Biochemist: The target is a WbuC family cupin fold metalloprotein from unclassified Gammaproteobacteria.

Target sequence: MNALLNHYLKSLLMKIKQETPEVYYITDHYALLKKNNFDQLVNLAFKSKRKRARYCAHQNKESDLHDMFEVFTNQTYMHPLKQKHKNYSFHIIQGCVDVYLFSDEGDLINIISLGDFESGKAFYFMPPKNTYRMLVTKTEFVLYHEATIGPFQKEDTLFAPWAPTETDMDGIKVFFSQLKEQVEKITAV

Starting minibinder: MTEAELEALVAQLNAFLIRYYVGPDAPDDSDLTPVQRRLFRDVREDFRRYVRREVRREERRRR

Modelled complex:
């Protein structure tokens, strides 16, 4: 293989270890990401069954810092969830996404519109703790950076009991249909 | 480097992208989605820019 092509491919193909169909850990000595690495992540998201993918820059679930790059597509449904003990921060790198915030009872409280720097929208958001959130992609895909403290503990995350699971396709359609009026009231006011 | 030589390298890159992102047994790009096709196009163009820059740097070193 030509030396120029070989060198370019090494920068495109950073070393990763796949943990699940959509979760990858960066195993290079240090994490250095370029536009081409994000293009790879976008491809992985569209290829995946869940229509999402992420790179973890931290070493494993026990790391002190959880530092992640994630793609949602316009086909991704995220089961609304909340975090009890941890703040999460979000930085939008490319595309636009709305963050739906819900009460514990499942009522839509607010919609925070986020976008990349070129969009003119807010590009950073730290949601309040103990608030259900759901990301709704507004462009073909959204690429964002997400950070939180480690270690990972499954009990820190609660999935909303009033919302459908990701495999309930008919329930998801009903859920968004039922949200339509609440969305219109919030965006009209 | 000639444009024909550059496009030969681009074709090698494209074959690699198909094998890596579609699968090791995929012989061509027949199953690419519209998004994948656009992303591969952008990678190919980025590679052309990369090669042109490296050729210019090498030419400057030889002068």
């Amino acid at each position: 293989m030509n030396a120029l092509l070989n060198h370019y491919l090494k920068s495109l193909l950073m070393k990763i270890k796949q943990e699940t169909p959509e979760v990858y850990y960066i195993t290079d000595h240090y994490a250095l990401l370029k536009k081409n690495n994000f293009d790879q992540l976008v491809n992985l998201a569209f290829k995946s069954k869940r229509k999402r993918a992420r790179y973890c820059a931290h070493q494993n679930k026990e790391s002190d810092l959880h530092d992640m790059f994630e793609v949602f597509t316009n086909q991704t449904y995220m089961h609304p969830l909340k975090q009890k003990h941890k703040n999460y921060s979000f930085h939008i790198i490319q595309g636009c996404v709305d963050v739906y915030l819900f009460s514990d009872e499942g009522d839509l409280i607010n919609i925070i519109s986020l976008g990349d720097f070129e969009s003119g929208k807010a590009f950073y958001f730290m949601p309040p703790k103990n608030t259900y959130r759901m990301l709704v992609t507004k462009t073909e895909f959204v690429l964002y950076h997400e950070a939180t403290i480690g270690p990972f503990q499954k009990e820190d995350t609660l999935f909303a009991p009033w919302a459908p699971t990701e495999t309930d396709m008919d329930g998801i359609k009903v859920f968004f249909s039922q949200l339509k009026e609440q969305v219109e009231k919030i965006t009209a006011v | 480097m000639t444009e024909a030589e550059l496009e030969a390298l681009v074709a090698q890159l494209n074959a690699f992208l198909i094998r890596y992102y579609v699968g090791p047994d995929a012989p061509d790009d027949s199953d690419l989605t519209p998004v994948q096709r656009r992303l591969f196009r952008d990678v190919r163009e980025d590679f052309r820019r990369y090669v042109r820059r490296e050729v210019r740097r090498e030419e400057r070193r030889r002068r």

Structural biologist: Every structure and every effect on binding here is a computed prediction, not a measurement.

Biochemist: What does the replacement L13A do in the binder's first helix?

Structural biologist: Binder L13 rests against target L5 and Y8. Alanine is predicted to impair binding, so the starting design remains the incumbent. The variant has no reliable docked position, probably because a methyl group cannot cover that hydrophobic patch.

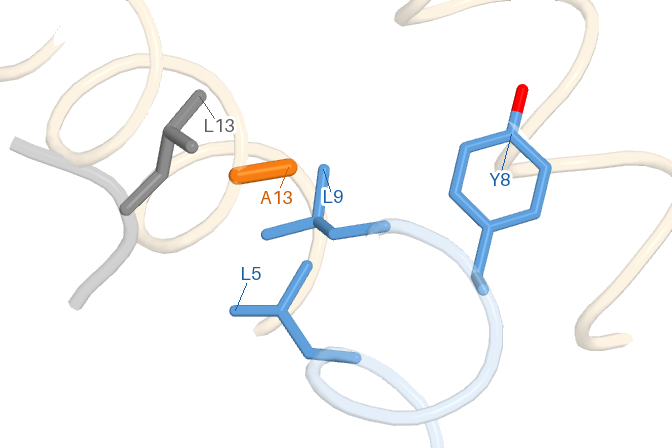
Binder L13A beside target L5, Y8 and L9, with the old side chain gray, the new one orange and target residues blue. Only one of the repeated predictions is pictured each time, with dashes for its possible hydrogen bonds; the text counts only contacts that most of the models share.

Biochemist: And its neighbor, with Q12E?

Structural biologist: Binder Q12 only grazes target L5. Predicted affinity is essentially unchanged, and the incumbent stays. Glutamate lies closer against L5, and binder V43 gains packing on target Y8, but neither appears to add much.

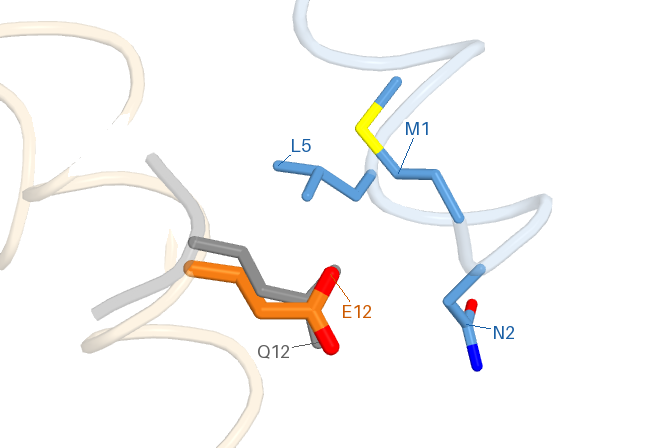
Binder Q12E with target M1, N2 and L5.

Biochemist: What about Y20R together with L39W?

Structural biologist: Binder Y20, in the first helix, touches target L13 and hydrogen bonds to Q40. Binder L39, in the second, meets target D39 and V42. The pair is predicted to improve binding and becomes the incumbent.

Arginine still touches target L13 and takes over a backbone hydrogen bond to target K47 from binder Y21, which now bonds to target Q40 and reaches L44. Tryptophan spreads across target D39, Q40 and N43. Binder T33 also meets target F46, while binder Q36 loses its bond to target N43. The broad indole may cover this surface better, but neither replacement can be credited alone.

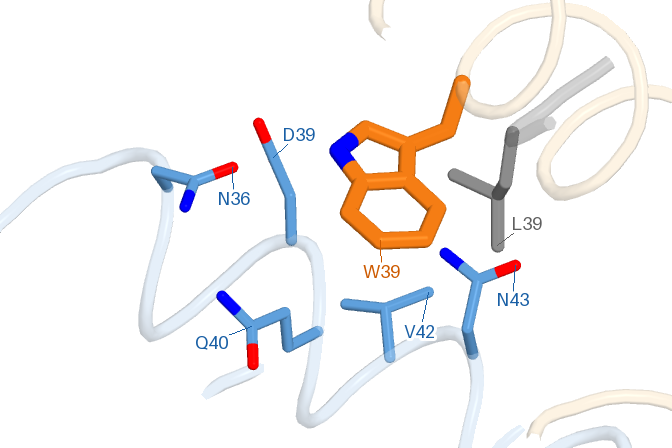
Binder L39W with target N36, D39, Q40, V42 and N43.

Biochemist: How does V43S fare, one turn along the second helix?

Structural biologist: Binder V43 lies against target Y8 and makes a backbone hydrogen bond to it. Serine is strongly disfavored by the calculation and is dropped. No convincing complex emerges. Since serine keeps the same backbone atoms, the likely loss is valine's nonpolar contact with the ring.

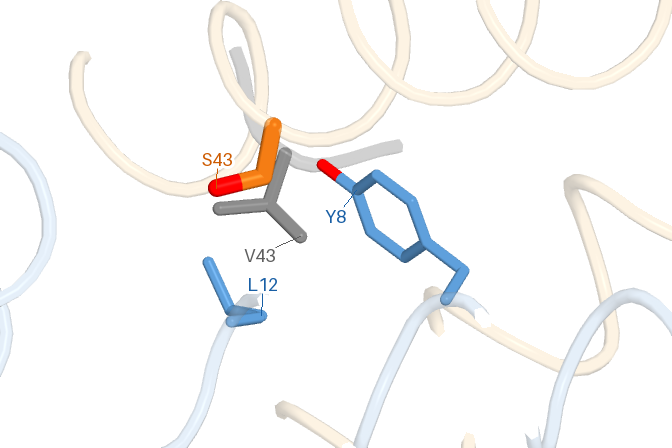
Binder V43S with target Y8 and L12.

Biochemist: Suppose F16W is combined with F47N.

Structural biologist: Binder F16 covers target L9 and L13, and binder F47 covers target L5 and Y8. Predicted affinity falls steeply, so both phenylalanines stay. The model cannot place this variant with confidence. Tryptophan might crowd its site, or asparagine might leave hydrophobic surface uncovered, or both.

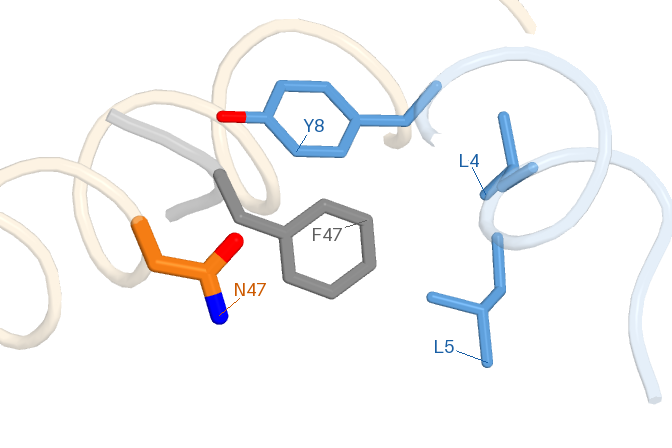
Binder F47N with target L4, L5 and Y8, the variant superimposed on the earlier design's pose.

Biochemist: What happens with R20E and D46N?

Structural biologist: Binder R20 has its contacts with target L13 and K47, while binder D46 both packs against and hydrogen bonds to target Y8. This variant is less likely to bind, by the model, and is set aside.

Glutamate keeps the backbone bond to K47 but leaves target L13. Asparagine hardly reaches Y8, though binder V43 picks up target L12. A neutral amide accepts a tyrosine's hydrogen bond less strongly than a carboxylate does, which may contribute, but the two effects are not separated.

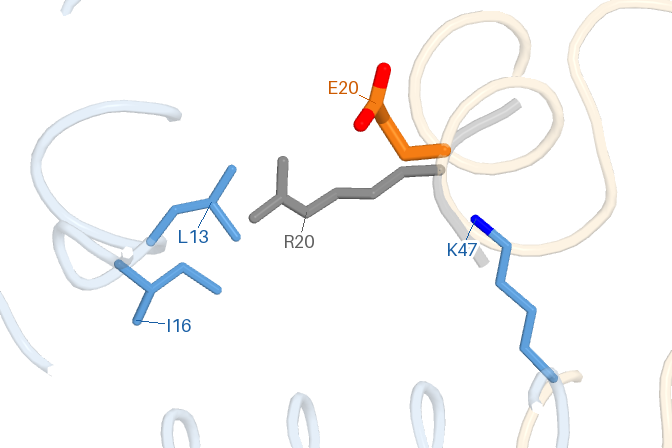
Binder R20E with target L13, I16 and K47.

Biochemist: What about T33S, in the loop between the helices?

Structural biologist: Binder T33 leans on target F46. Serine is predicted to be advantageous and joins the incumbent. It touches the same residue, so the contacts do not explain the gain. Perhaps losing a methyl group lets the loop settle more comfortably.

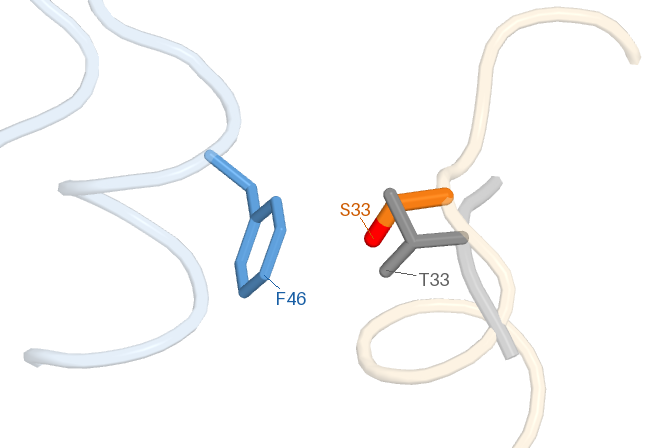
Binder T33S with target F46.

Biochemist: And Y50D, farther down the second helix?

Structural biologist: Binder Y50 spans target L4, H7 and Y8. Aspartate is predicted to be very damaging, and tyrosine is retained. Only the Y8 contact survives. A short, charged side chain presumably cannot match the ring's reach and makes a poor neighbor for leucine.

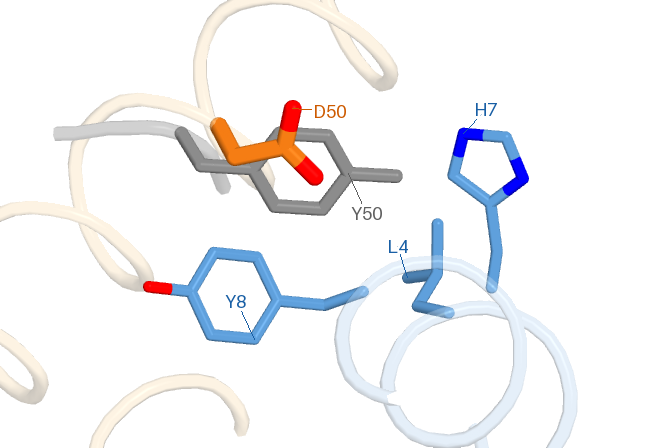
Binder Y50D with target L4, H7 and Y8.

Biochemist: How does the model treat W39H with F47Q?

Structural biologist: Binder W39 lies over target D39, Q40 and N43, and binder F47 over target L5 and Y8. Predicted affinity drops sharply, leaving the incumbent in place. No dependable binding mode is found. Both sites trade a large aromatic group for something smaller and more polar, so either could be responsible.

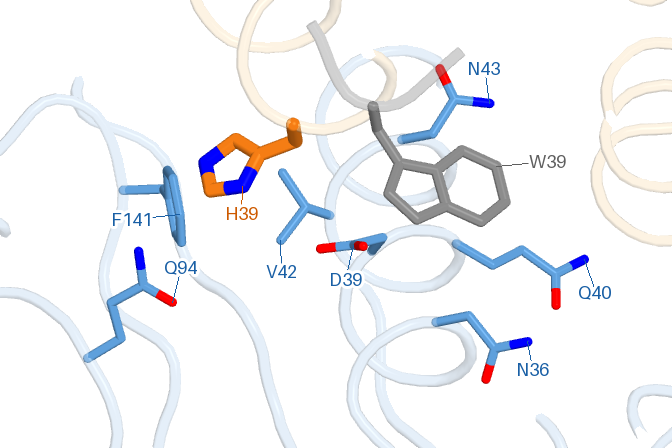
Binder W39H with target N36, D39, Q40, V42, N43, Q94 and F141.

Biochemist: What does F47L do by itself?

Structural biologist: Here too the binder's phenylalanine starts against target L5 and Y8. Leucine is disfavored by the calculation and is not kept. It reaches both residues, but binder R20 loses target L13, and binder Y21 loses its bond to target Q40. Hydrophobicity alone seems insufficient, and the ring's size and flat shape may help seat the whole binder.

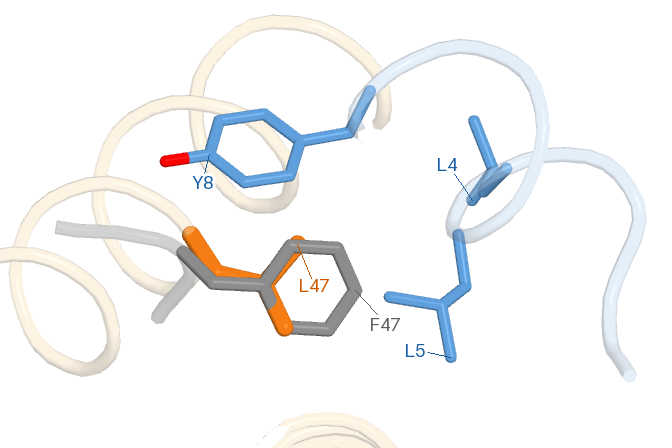
Binder F47L with target L4, L5 and Y8.

Biochemist: Back in the loop, what about L32A?

Structural biologist: Binder L32 has no consistent contact with the target. Predicted affinity rises with alanine, which is carried forward. It has no consistent contact either, so any explanation is speculative, though an effect on the loop's shape is possible.

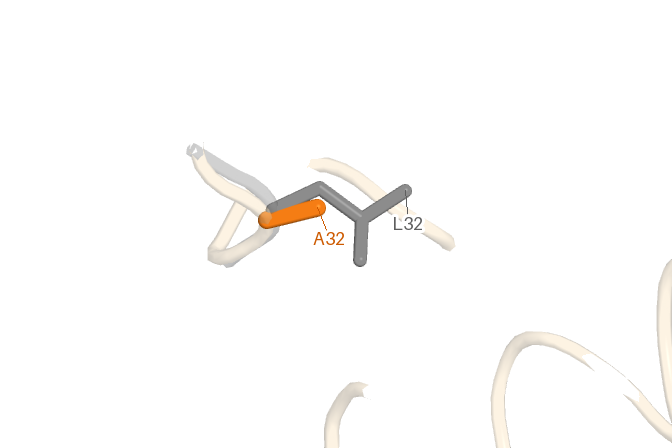
Binder L32A, with no target residue near enough to be drawn.

Biochemist: And R38E paired with W39H?

Structural biologist: Binder R38 forms a salt bridge with target E140, next to binder W39 on target D39, Q40 and N43. The pair is predicted to impair binding severely and is discarded. Its placement on the target is uncertain. Glutamate would face a like charge, and histidine offers less surface than tryptophan. Both variants containing W39H fare badly in the model, but neither tests it alone.

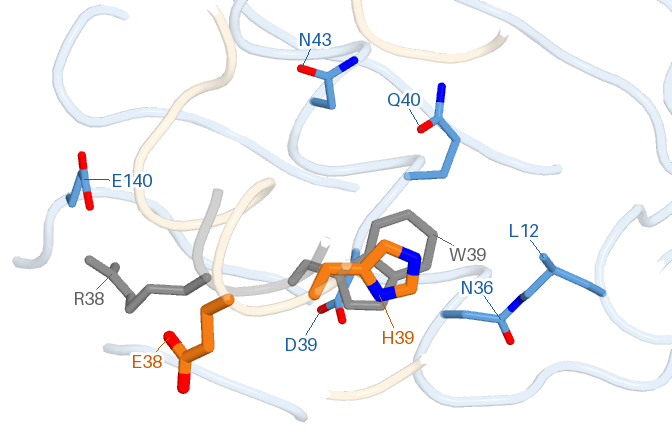
Binder R38E and W39H with target L12, N36, D39, Q40, N43 and E140.

Biochemist: What comes of D46Y?

Structural biologist: Binder D46 sits against target Y8 and hydrogen bonds to it. With tyrosine the design is far less likely to bind, by the model, so aspartate stays. There is no trustworthy pose to inspect. A bulky ring probably fits poorly where a compact acceptor meets the Y8 hydroxyl.

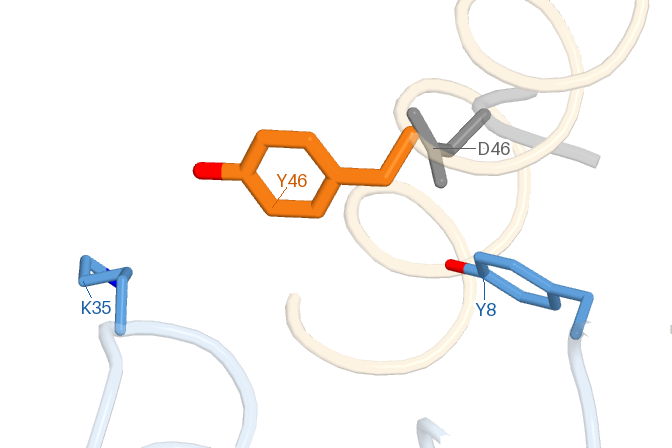
Binder D46Y with target Y8 and K35.

Biochemist: How about S33L?

Structural biologist: Binder S33 touches target F46. Leucine is heavily disfavored by the calculation, and the incumbent holds. It still meets F46, and binder Q12 and V43 gain target L5 and L12, respectively. However, binder V35 loses target E140 and F141, and binder Y21 loses target N43. The extra bulk may push this end of the binder out of position, consistent with the predicted preference for serine over threonine.

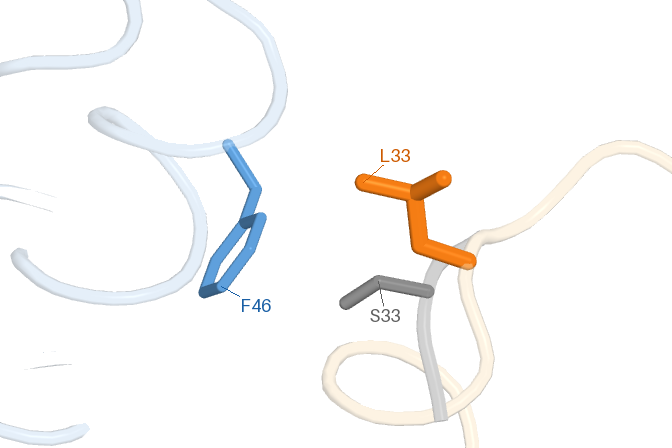
Binder S33L with target F46.

Biochemist: What does removing a hydroxyl with Y21F do?

Structural biologist: Binder Y21 hydrogen bonds to target Q40 and packs against Q40, N43 and L44. The replacement is predicted to improve binding and gives a new incumbent.

Phenylalanine gives up the hydrogen bond, keeps the packing and adds target L13. Binder L13 gains target L9, and binder W39 and V43 both reach target L12, while binder R20 leaves target L13 and W39 leaves target Q40. Without its hydroxyl, the ring seems to nestle better among the target's leucines.

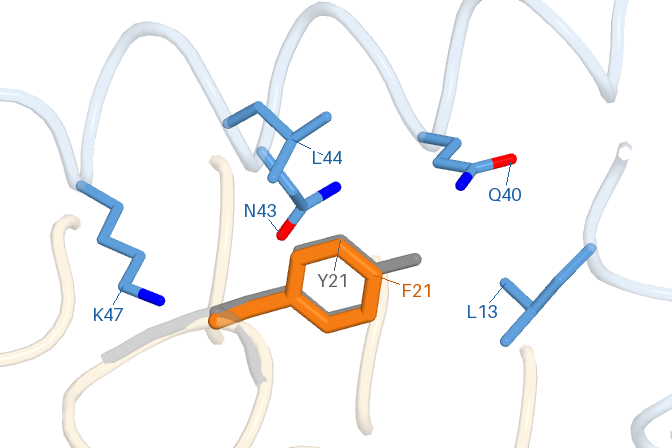
Binder Y21F with target L13, Q40, N43, L44 and K47.

Biochemist: What about V35Y with F40D?

Structural biologist: Binder V35 fits against target F46, E140 and F141, whereas binder F40 merely brushes target N43. The combination is predicted to be highly damaging and is not adopted.

Tyrosine keeps F141 but trades F46 and E140 for target V42 and D39, hydrogen bonding to the latter. Aspartate makes no lasting contact. Binder W39 regains target Q40, but binder L13 loses target L9 and binder F21 loses target L13. The larger ring may displace the binder, or losing F40 may loosen the binder's own packing.

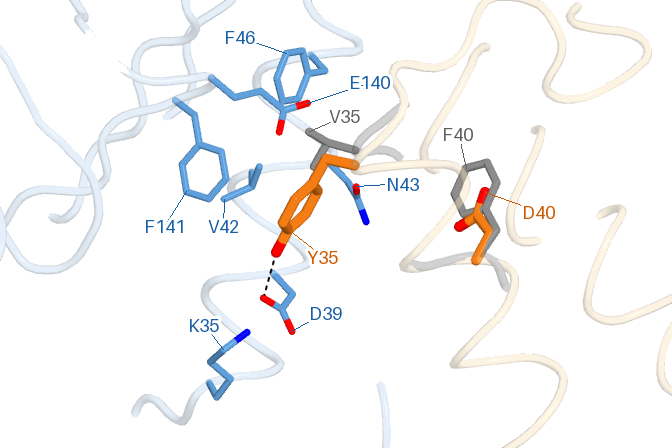
Binder V35Y and F40D with target K35, D39, V42, N43, F46, E140 and F141.

Biochemist: And L13K in the first helix?

Structural biologist: Binder L13 now rests on target L5 and L9. Predicted affinity plunges, so leucine remains. The model finds no firm arrangement for the complex. Burying a charge among leucines would be costly, and together with the alanine result this suggests a need for nonpolar bulk.

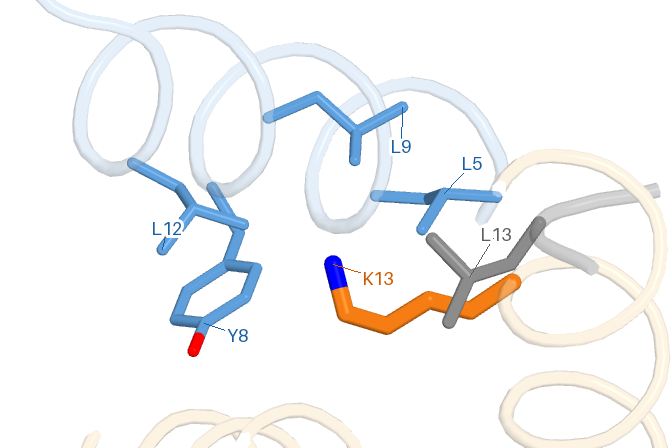
Binder L13K with target L5, Y8, L9 and L12.

Biochemist: What happens with V35A and R57K?

Structural biologist: Binder V35 contacts target F46, E140 and F141, while binder R57 has no regular partner on the target. The pair is predicted to impair binding and is left out.

Alanine keeps F46 and has a backbone hydrogen bond to E140, but no longer packs on E140 or F141. Lysine stays clear of the target. Binder W39 adds a hydrogen bond to target N36 and contact with Q40. Lost packing at position 35 is the likelier cause, although it is not isolated.

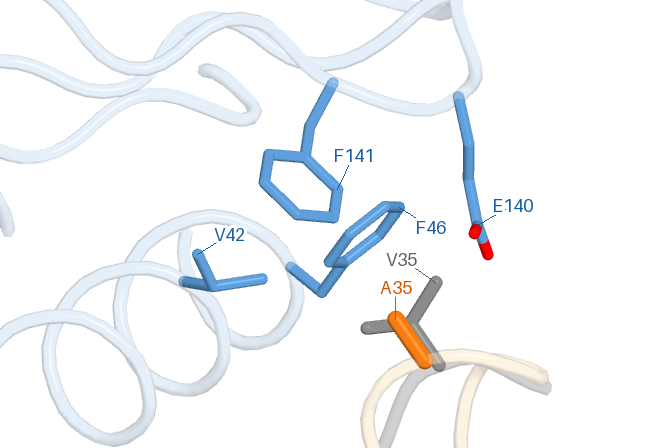
Binder V35A with target V42, F46, E140 and F141.

Biochemist: Which design comes out best overall?

Structural biologist: The one carrying Y20R, Y21F, L32A, T33S and L39W. It is predicted to bind far better than the starting design, with a confidently modelled interface.

Final sequence: MTEAELEALVAQLNAFLIRRFVGPDAPDDSDASPVQRRWFRDVREDFRRYVRREVRREERRRR

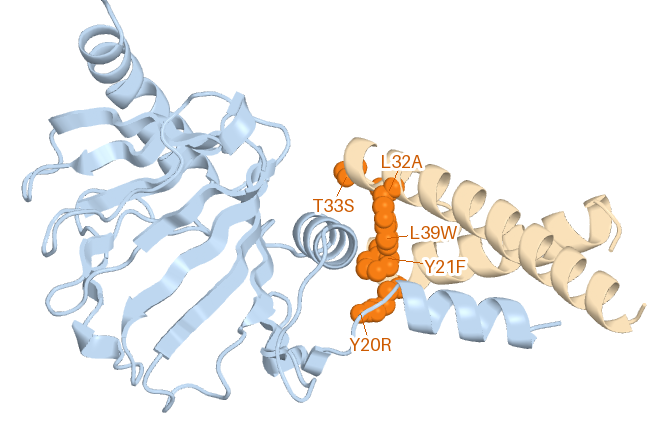
The final complex, with the target pale blue, the binder pale orange and side chains that differ from the start as orange spheres.

Biochemist: So what does this target want from a binder?

Structural biologist: The predictions favor broad nonpolar coverage of the target's helix from L4 to L13. On the binder, that means leucine at 13, valine at 43 and aromatic rings at 47 and 50, with F16 alongside. Binder D46 supplies a compact hydrogen bond partner for target Y8.

Around target D39 to K47, they favor phenylalanine over tyrosine at binder position 21, and R20 with W39 as a pair. In the binder's loop, they prefer alanine at 32 and serine at 33. Binder V35 against target F46 and F141, and binder R38 opposite target E140, look worth preserving, though both are changed only in combinations.

The calculations argue against small or polar residues on the hydrophobic face, charge at binder position 13 or 50, and bulk at 33 or 46. A new contact or hydrogen bond earns little in these predictions when established packing is lost.